The target is YkuJ from Lactobacillales: MTTSQLVGIIRRLEAMLEDTESEVQVRRFEKEGNERCVITYDAKPETFELLETSTQQVYQFDDVDLVAMEIFELLQD

The starting binder is a nanobody, numbered sequentially like the target: QLQLVESGGGLVQAGGSMRLSCAASRNIDDYFMGWHRQAPGKQRELVAKIYDEHKMRADSVKGRFTISRDNTKNTVYLQMNSLKVEDTAVYYCAATSFFDLETYWGQGTQVTVSS

A model of the two together, with the target as the first chain:
Amino acid sequence: MTTSQLVGIIRRLEAMLEDTESEVQVRRFEKEGNERCVITYDAKPETFELLETSTQQVYQFDDVDLVAMEIFELLQD
Amino acid sequence: QLQLVESGGGLVQAGGSMRLSCAASRNIDDYFMGWHRQAPGKQRELVAKIYDEHKMRADSVKGRFTISRDNTKNTVYLQMNSLKVEDTAVYYCAATSFFDLETYWGQGTQVTVSS
């Protein structure tokens, strides 16, 4: 059994939620050196924004589980 | 196997409204339900998803499209308002199982927005 990639994504997202020092935080997710998406968390109004790097499309999320699943999918080939 | 059947597509004038429905063959409580679309010559793109009470959507449809679900009917809806010609596409319903991460797709329904 391999280490869960989804658990790793969730842990990184939860770390963003625990940081109370910044109103806006950014995390980049990549596979094999290629950036797949950029996540921006805004504590006001508590939303995630996902920029899909290959298409430059932007998405808004109100839930950590939804954004985690989308990141997971973007990291697959 | 989970089966998804879309309905509600058709021809509509720009500025108009349309509601798409996606009927599932079984309970959808534990599925991430969503709508994707594919315009001629373009890649399929995510439009909106819903899980439990939580939603996401593409910025290009913010304020115009709303995803919702009725779990008593195992049905997901996409309400599309202020339609633009660029919304013309085949719209696909998708369901991703929380447990095995497999995605199930409907056959698609055509939406055509005329100017």
């Amino acid at each position: 059994m391999t280490t869960s990639q989804l658990v790793g994504i969730i842990r990184r997202l939860e770390a963003m939620l625990e940081d109370t020092e910044s109103e806006v935080q950014v995390r980049r997710f990549e596979k094999e050196g290629n950036e797949r998406c950029v996540i921006t968390y805004d504590a006001k109004p508590e939303t995630f924004e996902l920029l899909e790097t290959s298409t430059q499309q932007v998405y808004q999320f109100d839930d950590v589980d939804l954004v985690a699943m989308e990141i997971f999918e973007l990291l697959q080939d | 196997q989970l089966q998804l059947v879309e309905s509600g597509g058709g021809l509509v004038q720009a500025g108009g409204s349309m509601r798409l429905s996606c009927a599932a063959s079984r309970n959808i409580d534990d599925y991430f339900m969503g709508w994707h679309r594919q315009a001629p010559g373009k890649q399929r793109e995510l439009v909106a998803k819903i899980y439990d009470e939580h939603k996401m959507r593409a910025d290009s449809v913010k304020g115009r499209f709303t995803i919702s679900r009725d779990n008593t009917k195992n049905t997901v809806y996409l309400q599309m308002n202020s339609l633009k010609v660029e919304d013309t596409a085949v719209y696909y319903c998708a369901a991703t199982s929380f447990f095995d991460l497999e995605t199930y797709w409907g056959q698609g329904t055509q939406v055509t927005v005329s100017s």

All structures and binding outcomes here are computational estimates, and none has been measured.

## Round 1

The binder's Phe32 rests on target Leu66 and Met69, its Tyr51 on Leu66, and its Thr96 grazes target Met69 and Glu73. What does p.Phe32Arg + p.Tyr51Ile + p.Thr96Arg do?

Computed binding goes down, so the starting design stays. No reliable bound structure emerges, but a charged arginine at position 32 probably suits the nonpolar leucine and methionine poorly.

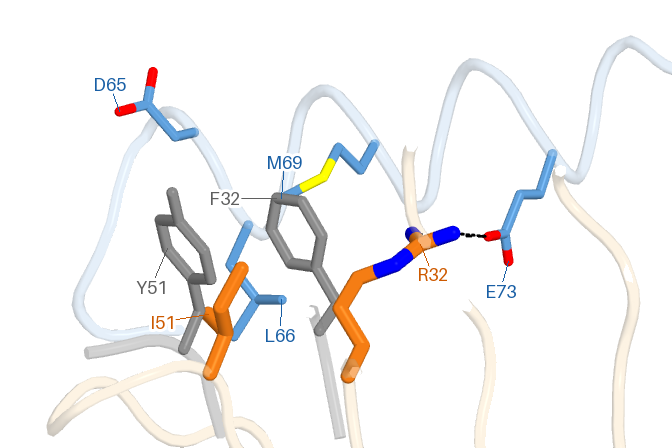
Replacements p.Phe32Arg + p.Tyr51Ile, with old side chains gray and new ones orange, beside target Leu66, Met69 and Glu73 in blue. Only one of the repeated predictions is pictured each time, with dashes for its possible hydrogen bonds; a bond that most other predictions lack is treated as absent in the text.

## Round 2

Binder Lys55 makes a backbone hydrogen bond to target Asp62, binder Met56 lies against target Tyr59 and Phe61, and binder Leu101 against target Met69 and Phe72. How does p.Lys55Tyr + p.Met56His + p.Leu101Val fare?

Computed binding goes down sharply, and the set is dropped. The new contacts are uncertain, though polar histidine and shorter valine may cover the two hydrophobic patches less well.

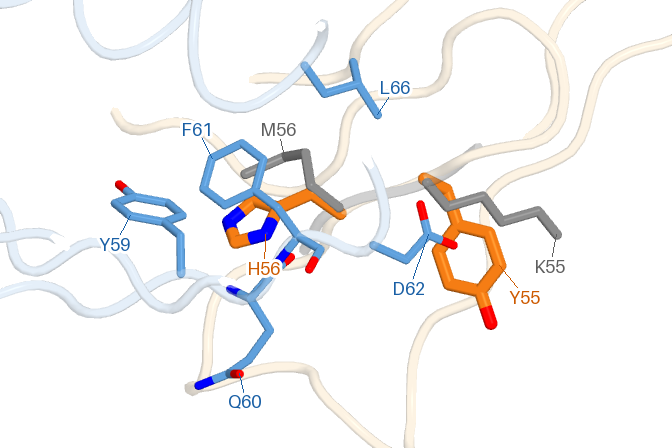
Replacements p.Lys55Tyr + p.Met56His, overlaid on the earlier pose, near target Tyr59, Phe61 and Asp62.

## Round 3

Binder Lys49 forms salt bridges with target Glu70 and Glu73, while binder His54 contacts target Asp62 and Asp63. What follows from p.Lys49Arg + p.Tyr51Arg + p.His54Asp + p.Leu101Glu, which also changes the partners of target Leu66, Met69 and Phe72?

Computed binding goes far down, with no dependable pose, and nothing is kept. Adding acids against an acidic surface and charges against hydrophobic residues could both contribute.

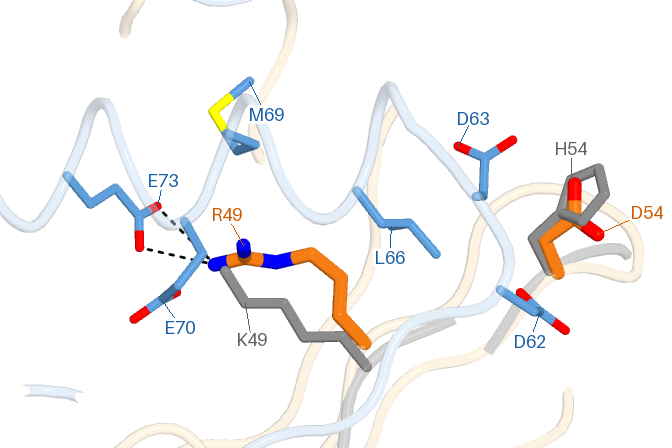
Replacements p.Lys49Arg + p.His54Asp with target Asp62, Asp63, Glu70 and Glu73.

## Round 4

Binder Ala58 sits against target Tyr59. What if it changes along with the binder residues touching target Leu66, Met69 and Asp62, in p.Phe32Asn + p.Lys55Gly + p.Ala58Lys?

The set is discarded, as computed binding goes down steeply. The binder cannot be placed reliably. Asparagine may offer too little nonpolar surface, glycine may loosen the loop, and lysine may crowd alanine's site.

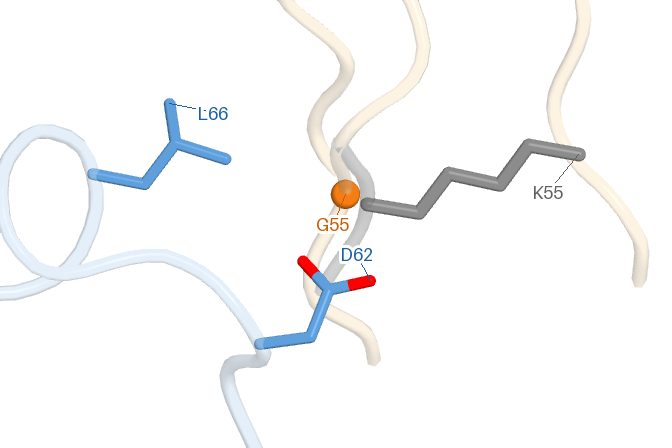
Replacement p.Lys55Gly near target Asp62 and Leu66.

## Round 5

Binder Arg57 pairs backbone to backbone with target Gln60, while binder Phe32 and Met56 supply packing and Lys49 salt bridges. Does p.Phe32Trp + p.Lys49Arg + p.Met56Tyr + p.Arg57Met help?

No, computed binding goes down a long way, and the starting design stands. There is no trustworthy structure, but three contacting side chains grow at once, so crowding is plausible.

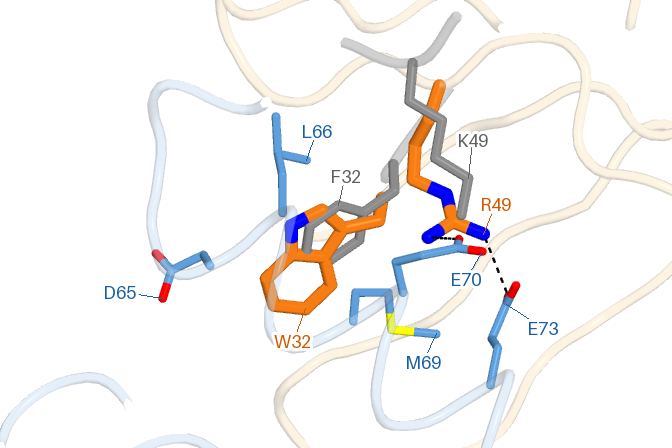
Replacements p.Phe32Trp + p.Lys49Arg beside target Leu66, Met69, Glu70 and Glu73.

## Round 6

Binder Lys49 and His54 face the target's acids, and binder Ala58 meets target Tyr59. What comes of p.Lys49Ile + p.His54Pro + p.Ala58Gly?

Computed binding goes down heavily, and these replacements are left behind. The pose is unresolved, but isoleucine cannot form salt bridges, and proline and glycine may disturb the backbone.

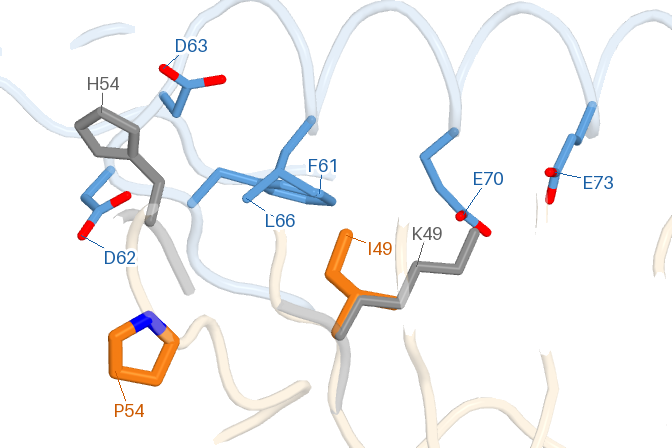
Replacements p.Lys49Ile + p.His54Pro, overlaid on the earlier pose, with target Asp62, Asp63, Glu70 and Glu73.

## Round 7

Binder Phe32 covers target Leu66 and Met69, and binder His54 and Lys55 both hydrogen-bond to target Asp62. Where does p.Phe32Tyr + p.His54Thr + p.Lys55Met lead?

Computed binding goes far down, so the start remains the best design so far. No credible pose shows why, though losing histidine's contacts or a positive charge near the target's acids may matter.

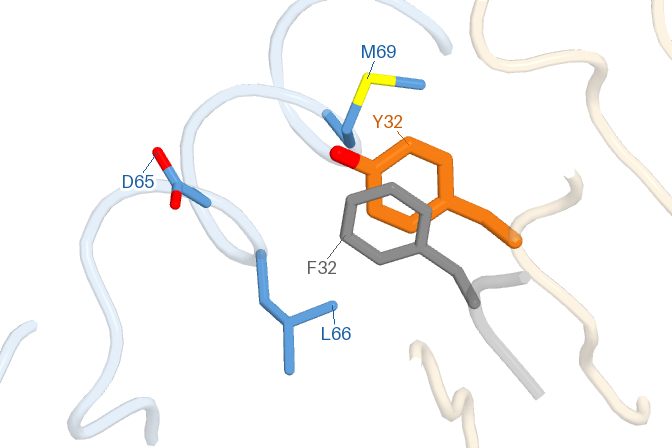
Replacement p.Phe32Tyr beside target Asp65, Leu66 and Met69.

## Round 8

Binder Phe32 and Tyr51 share target Leu66, and binder Lys55 bonds to target Asp62. What is the effect of p.Phe32Ile + p.Tyr51Phe + p.Lys55Asp?

Computed binding goes up sharply, and all three replacements carry forward. Binder Ile32 and Phe51 keep their predecessors' contacts, while Asp55 only brushes target Asp62. Binder Gln43 gains contact with target Thr55, and binder Phe98 with target Met69. A better fit against the target's helix may be responsible, but no single replacement can be credited.

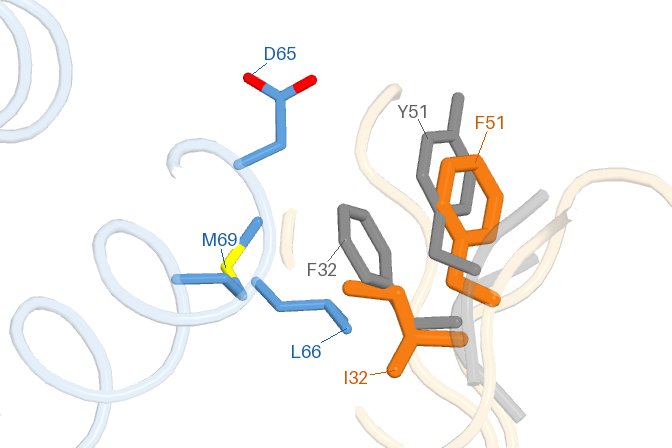
Replacements p.Phe32Ile + p.Tyr51Phe with target Asp65, Leu66 and Met69.

## Round 9

Binder Asp29 has no lasting contact, binder Ile32 lies on target Leu66 and Met69, and binder Arg57 now just skims target Tyr59 and Gln60. How does p.Asp29Gly + p.Ile32Phe + p.Arg57Tyr compare?

Computed binding goes down steeply, and the round 8 design stays. Binder Gly29 and Tyr57 touch little or nothing, while Phe32 additionally reaches target Asp65. Binder Phe51 loses target Leu66, and binder Asp59 its hydrogen bond to target Gln60, suggesting a shifted fit.

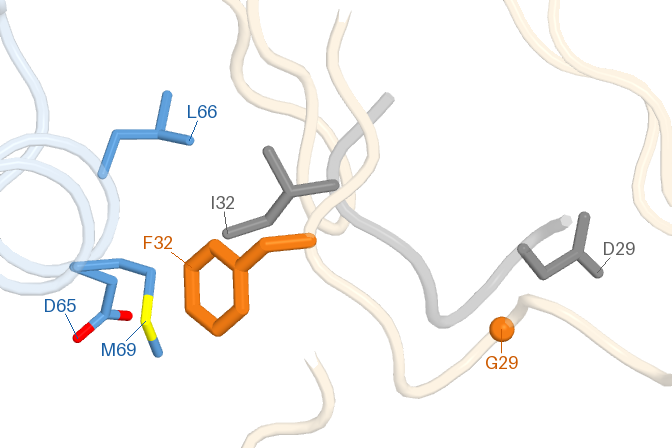
Replacements p.Asp29Gly + p.Ile32Phe with target Asp65, Leu66 and Met69.

## Round 10

Binder Phe98 leans on target Asp65 and shares target Met69 with binder Ile32, while binder Asp55 and Arg57 make only glancing contacts. What happens with p.Ile32Phe + p.Asp55Thr + p.Arg57Tyr + p.Phe98Ile?

Computed binding goes down by a wide margin, and none is retained. Without a reliable pose, the contacts cannot explain the loss.

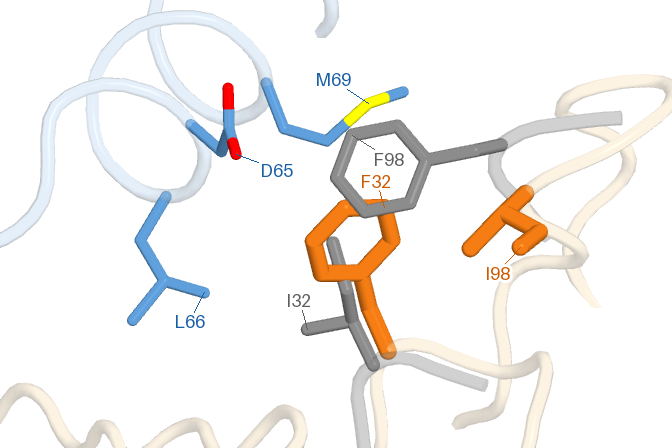
Replacements p.Ile32Phe + p.Phe98Ile near target Asp65, Leu66 and Met69.

## Round 11

Binder Ile32 and Leu101 together cover target Leu66, Met69 and Phe72. What if both change alongside the lightly engaged binder positions 55 and 57, in p.Ile32Val + p.Asp55Arg + p.Arg57Ile + p.Leu101Phe?

Computed binding goes down, and the set is dropped. Binder Val32 keeps the packing, binder Phe101 adds target Leu6, and binder Arg55 and Ile57 form backbone hydrogen bonds with target Asp62 and Gln60, respectively. Binder Gln43 leaves target Thr55, but with so much gained, the contacts do not readily explain the result.

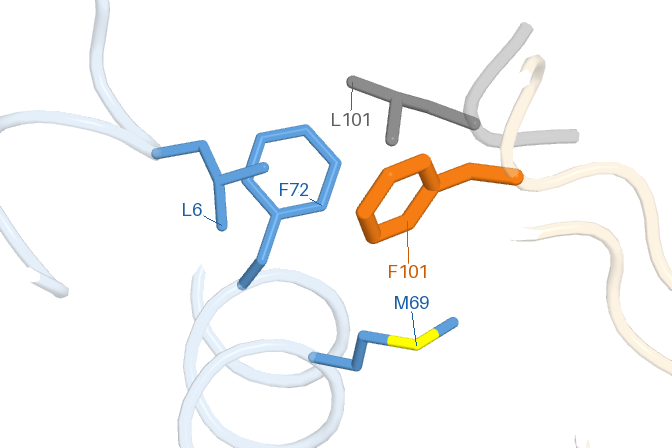
Replacement p.Leu101Phe with target Leu6, Met69 and Phe72.

## Round 12

Binder Phe51 touches target Leu66, binder His54 rests on target Asp63, and binder Arg57 is hardly engaged. Is p.Phe51Ile + p.His54Arg + p.Arg57Val an improvement?

It is not kept, because computed binding goes far down. Binder Arg54 forms salt bridges with target Asp63 and Asp65, and binder Ile51 retains target Leu66. However, binder Ile32 loses that leucine, and binder Asp59 loses its backbone pairing and packing with target Val58. The new bridges may come at the expense of alignment elsewhere.

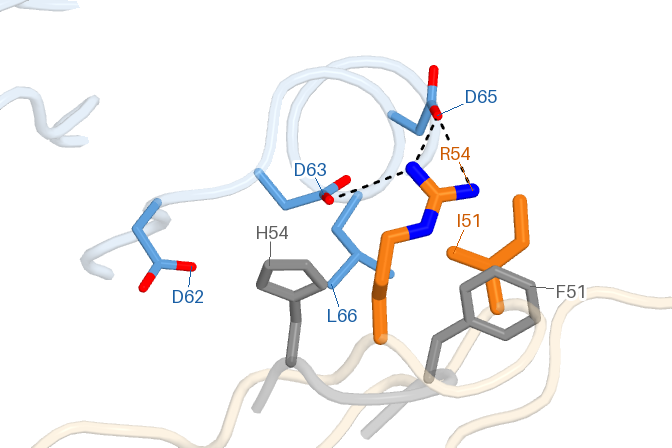
Replacements p.Phe51Ile + p.His54Arg beside target Asp63, Asp65 and Leu66.

## Round 13

Binder Ile32 and Phe98 meet at target Met69, and binder Arg57 grazes target Tyr59 and Gln60. What does p.Ile32Phe + p.Arg57Tyr + p.Phe98Ile do with binder Asp55 left in place?

Computed binding goes down sharply, leaving round 8 as the best design so far. Binder Phe32 reaches target Asp65, while binder Ile98 makes no stable contact. The losses of round 9 recur, and binder Leu101 also leaves target Met69. Both rounds introduce Phe32 and Tyr57 into the binder, so either or both may disturb the fit.

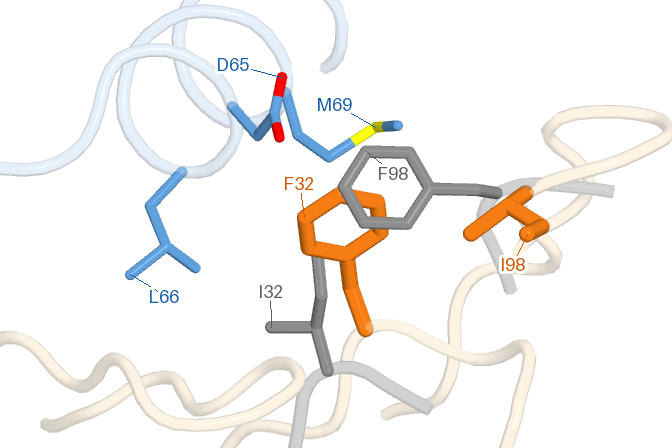
Replacements p.Ile32Phe + p.Phe98Ile with target Asp65, Leu66 and Met69.

## Round 14

Binder Met56 lies on target Tyr59 and Phe61, binder Ile32 and Phe98 lie on the target's helix, and binder Asp55 brushes target Asp62. How does p.Ile32Tyr + p.Asp55Arg + p.Met56Thr + p.Phe98Ile fare?

Computed binding goes up, making this the best design so far. Binder Thr56 hydrogen-bonds to the backbone of target Gln60 and nestles against target Phe61 and Leu66. Binder Tyr32 keeps the helix contacts, while Arg55 and Ile98 touch little or nothing. Binder Lys49 gains packing on target Leu66 and Glu70 as binder Phe51 eases off Leu66, and binder Glu45 replaces Gln43 against target Thr55.

Threonine's hydroxyl and methyl groups plausibly suit a site where exposed backbone borders nonpolar side chains, although its effect is not isolated.

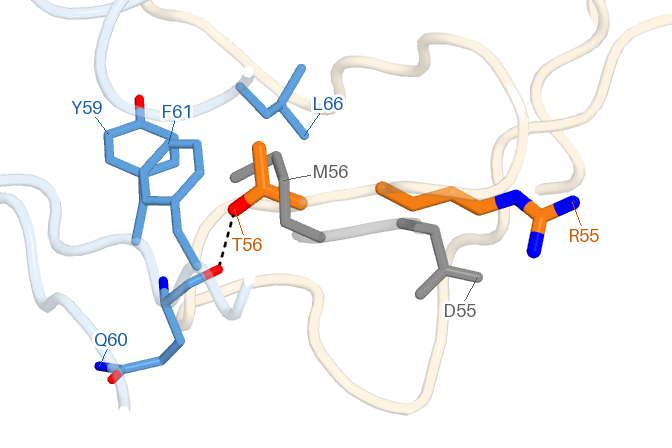
Replacements p.Asp55Arg + p.Met56Thr near target Gln60, Phe61 and Leu66.

## Round 15

Binder Phe51 now only skims target Leu66, binder His54 meets target Asp63, and binder Thr56 spans target Gln60, Phe61 and Leu66. What follows from p.Phe51Tyr + p.His54Phe + p.Thr56Ser?

Computed binding goes down steeply, and the round 14 design stays. The pose is uncertain, but serine lacks threonine's methyl group and phenylalanine cannot hydrogen-bond to the target's aspartates, either of which could matter.

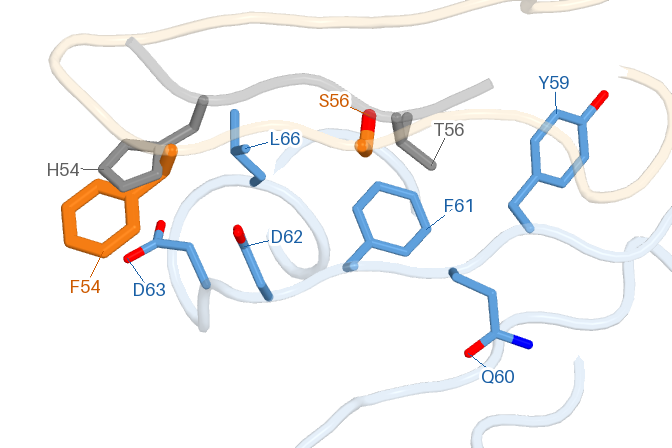
Replacements p.His54Phe + p.Thr56Ser with target Gln60, Phe61, Asp63 and Leu66.

## Round 16

Binder Tyr31 and Phe99 make no persistent contact, and binder Phe51 scarcely reaches target Leu66. Does p.Tyr31Phe + p.Phe51His + p.Phe99Ala make a difference?

Yes, computed binding goes up, and all three are kept. Binder Phe31 and Ala99 still lack steady partners, and His51 only grazes target Leu66. The contacts do not account for the gain, which might reflect loop shape.

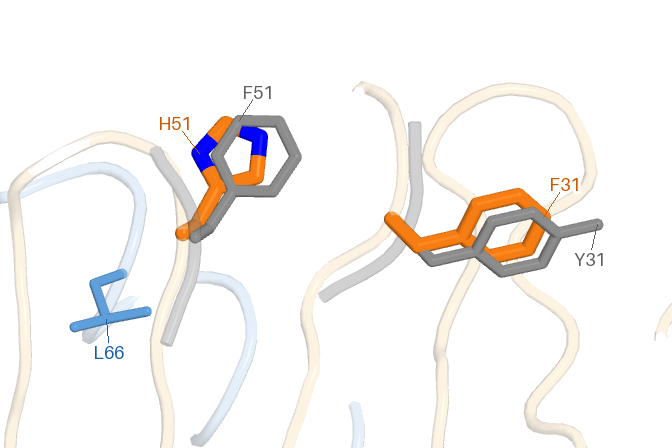
Replacements p.Tyr31Phe + p.Phe51His with target Leu66.

## Round 17

Binder Tyr32 covers target Leu66 and Met69, binder Arg55 brushes target Gln60 and Leu66, and binder Thr56 bonds to the target's backbone. What comes of p.Tyr32Phe + p.Arg55Thr + p.Thr56Met?

Computed binding goes far down, and the set is discarded. Binder Met56 lies on target Tyr59 and Phe61 without the hydrogen bond, and binder Phe32 again reaches target Asp65. Among other shifts, binder His54 loses a hydrogen bond to target Asp63, and binder Ala58 leaves target Gln57. Lost polar anchoring and altered helix packing may both contribute.

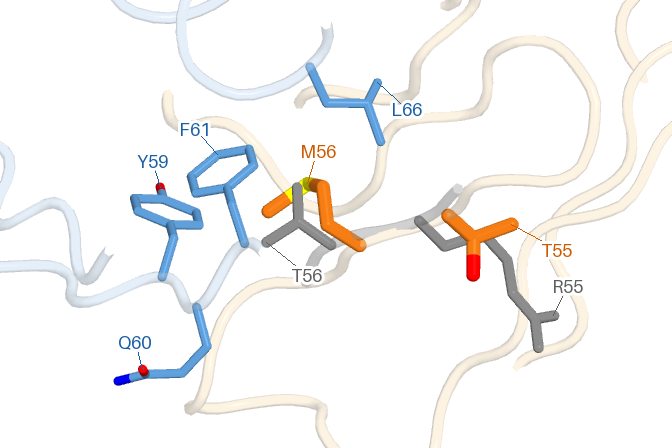
Replacements p.Arg55Thr + p.Thr56Met beside target Tyr59, Gln60, Phe61 and Leu66.

## What the predictions favor

The best design overall comes from round 16, with computed binding far above the start. It draws on rounds 8, 14 and 16, which amount to p.Tyr31Phe + p.Phe32Tyr + p.Tyr51His + p.Lys55Arg + p.Met56Thr + p.Phe98Ile + p.Phe99Ala.

Its sequence is: QLQLVESGGGLVQAGGSMRLSCAASRNIDDFYMGWHRQAPGKQRELVAKIHDEHRTRADSVKGRFTISRDNTKNTVYLQMNSLKVEDTAVYYCAATSIADLETYWGQGTQVTVSS

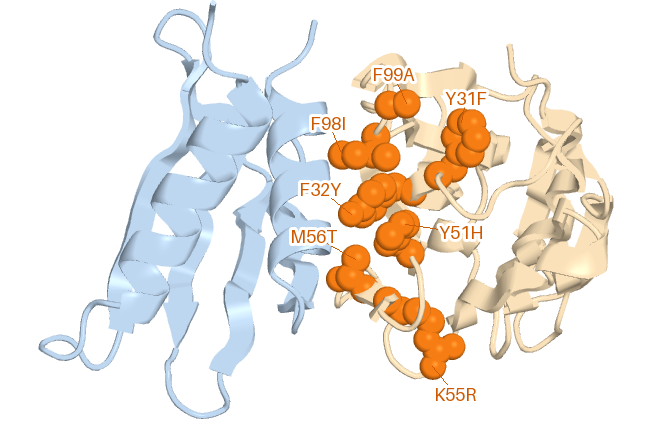
The whole final complex, with the target pale blue, the binder pale orange and side chains that differ from the start as orange spheres.

Against the target's helix, the predictions favor nonpolar cover for Leu66, Met69 and Phe72, supplied by tyrosine or isoleucine at binder position 32 and leucine at 101. Context matters, since binder Tyr32 appears in both a losing and a winning set. The target's acids favor positive or polar partners: binder Lys49 for Glu70 and Glu73, binder Thr96 for Glu73, and binder His54 for Asp62 and Asp63.

Along the target's strand from Gln57 to Phe61, the favored binder has a compact, hydrogen-bonding threonine at 56, a small alanine at 58 and backbone pairing through Asp59. Its framework residues Gln43, Glu45, Leu46 and Ser60 extend that surface.

The predictions disfavor sets that put charge at binder positions 32 or 101, restore Phe32, or replace Lys49, His54, Thr56 or Ala58, though none of these changes is tested alone. They also favor preserving the fit to both helix and strand over adding new contacts at its expense.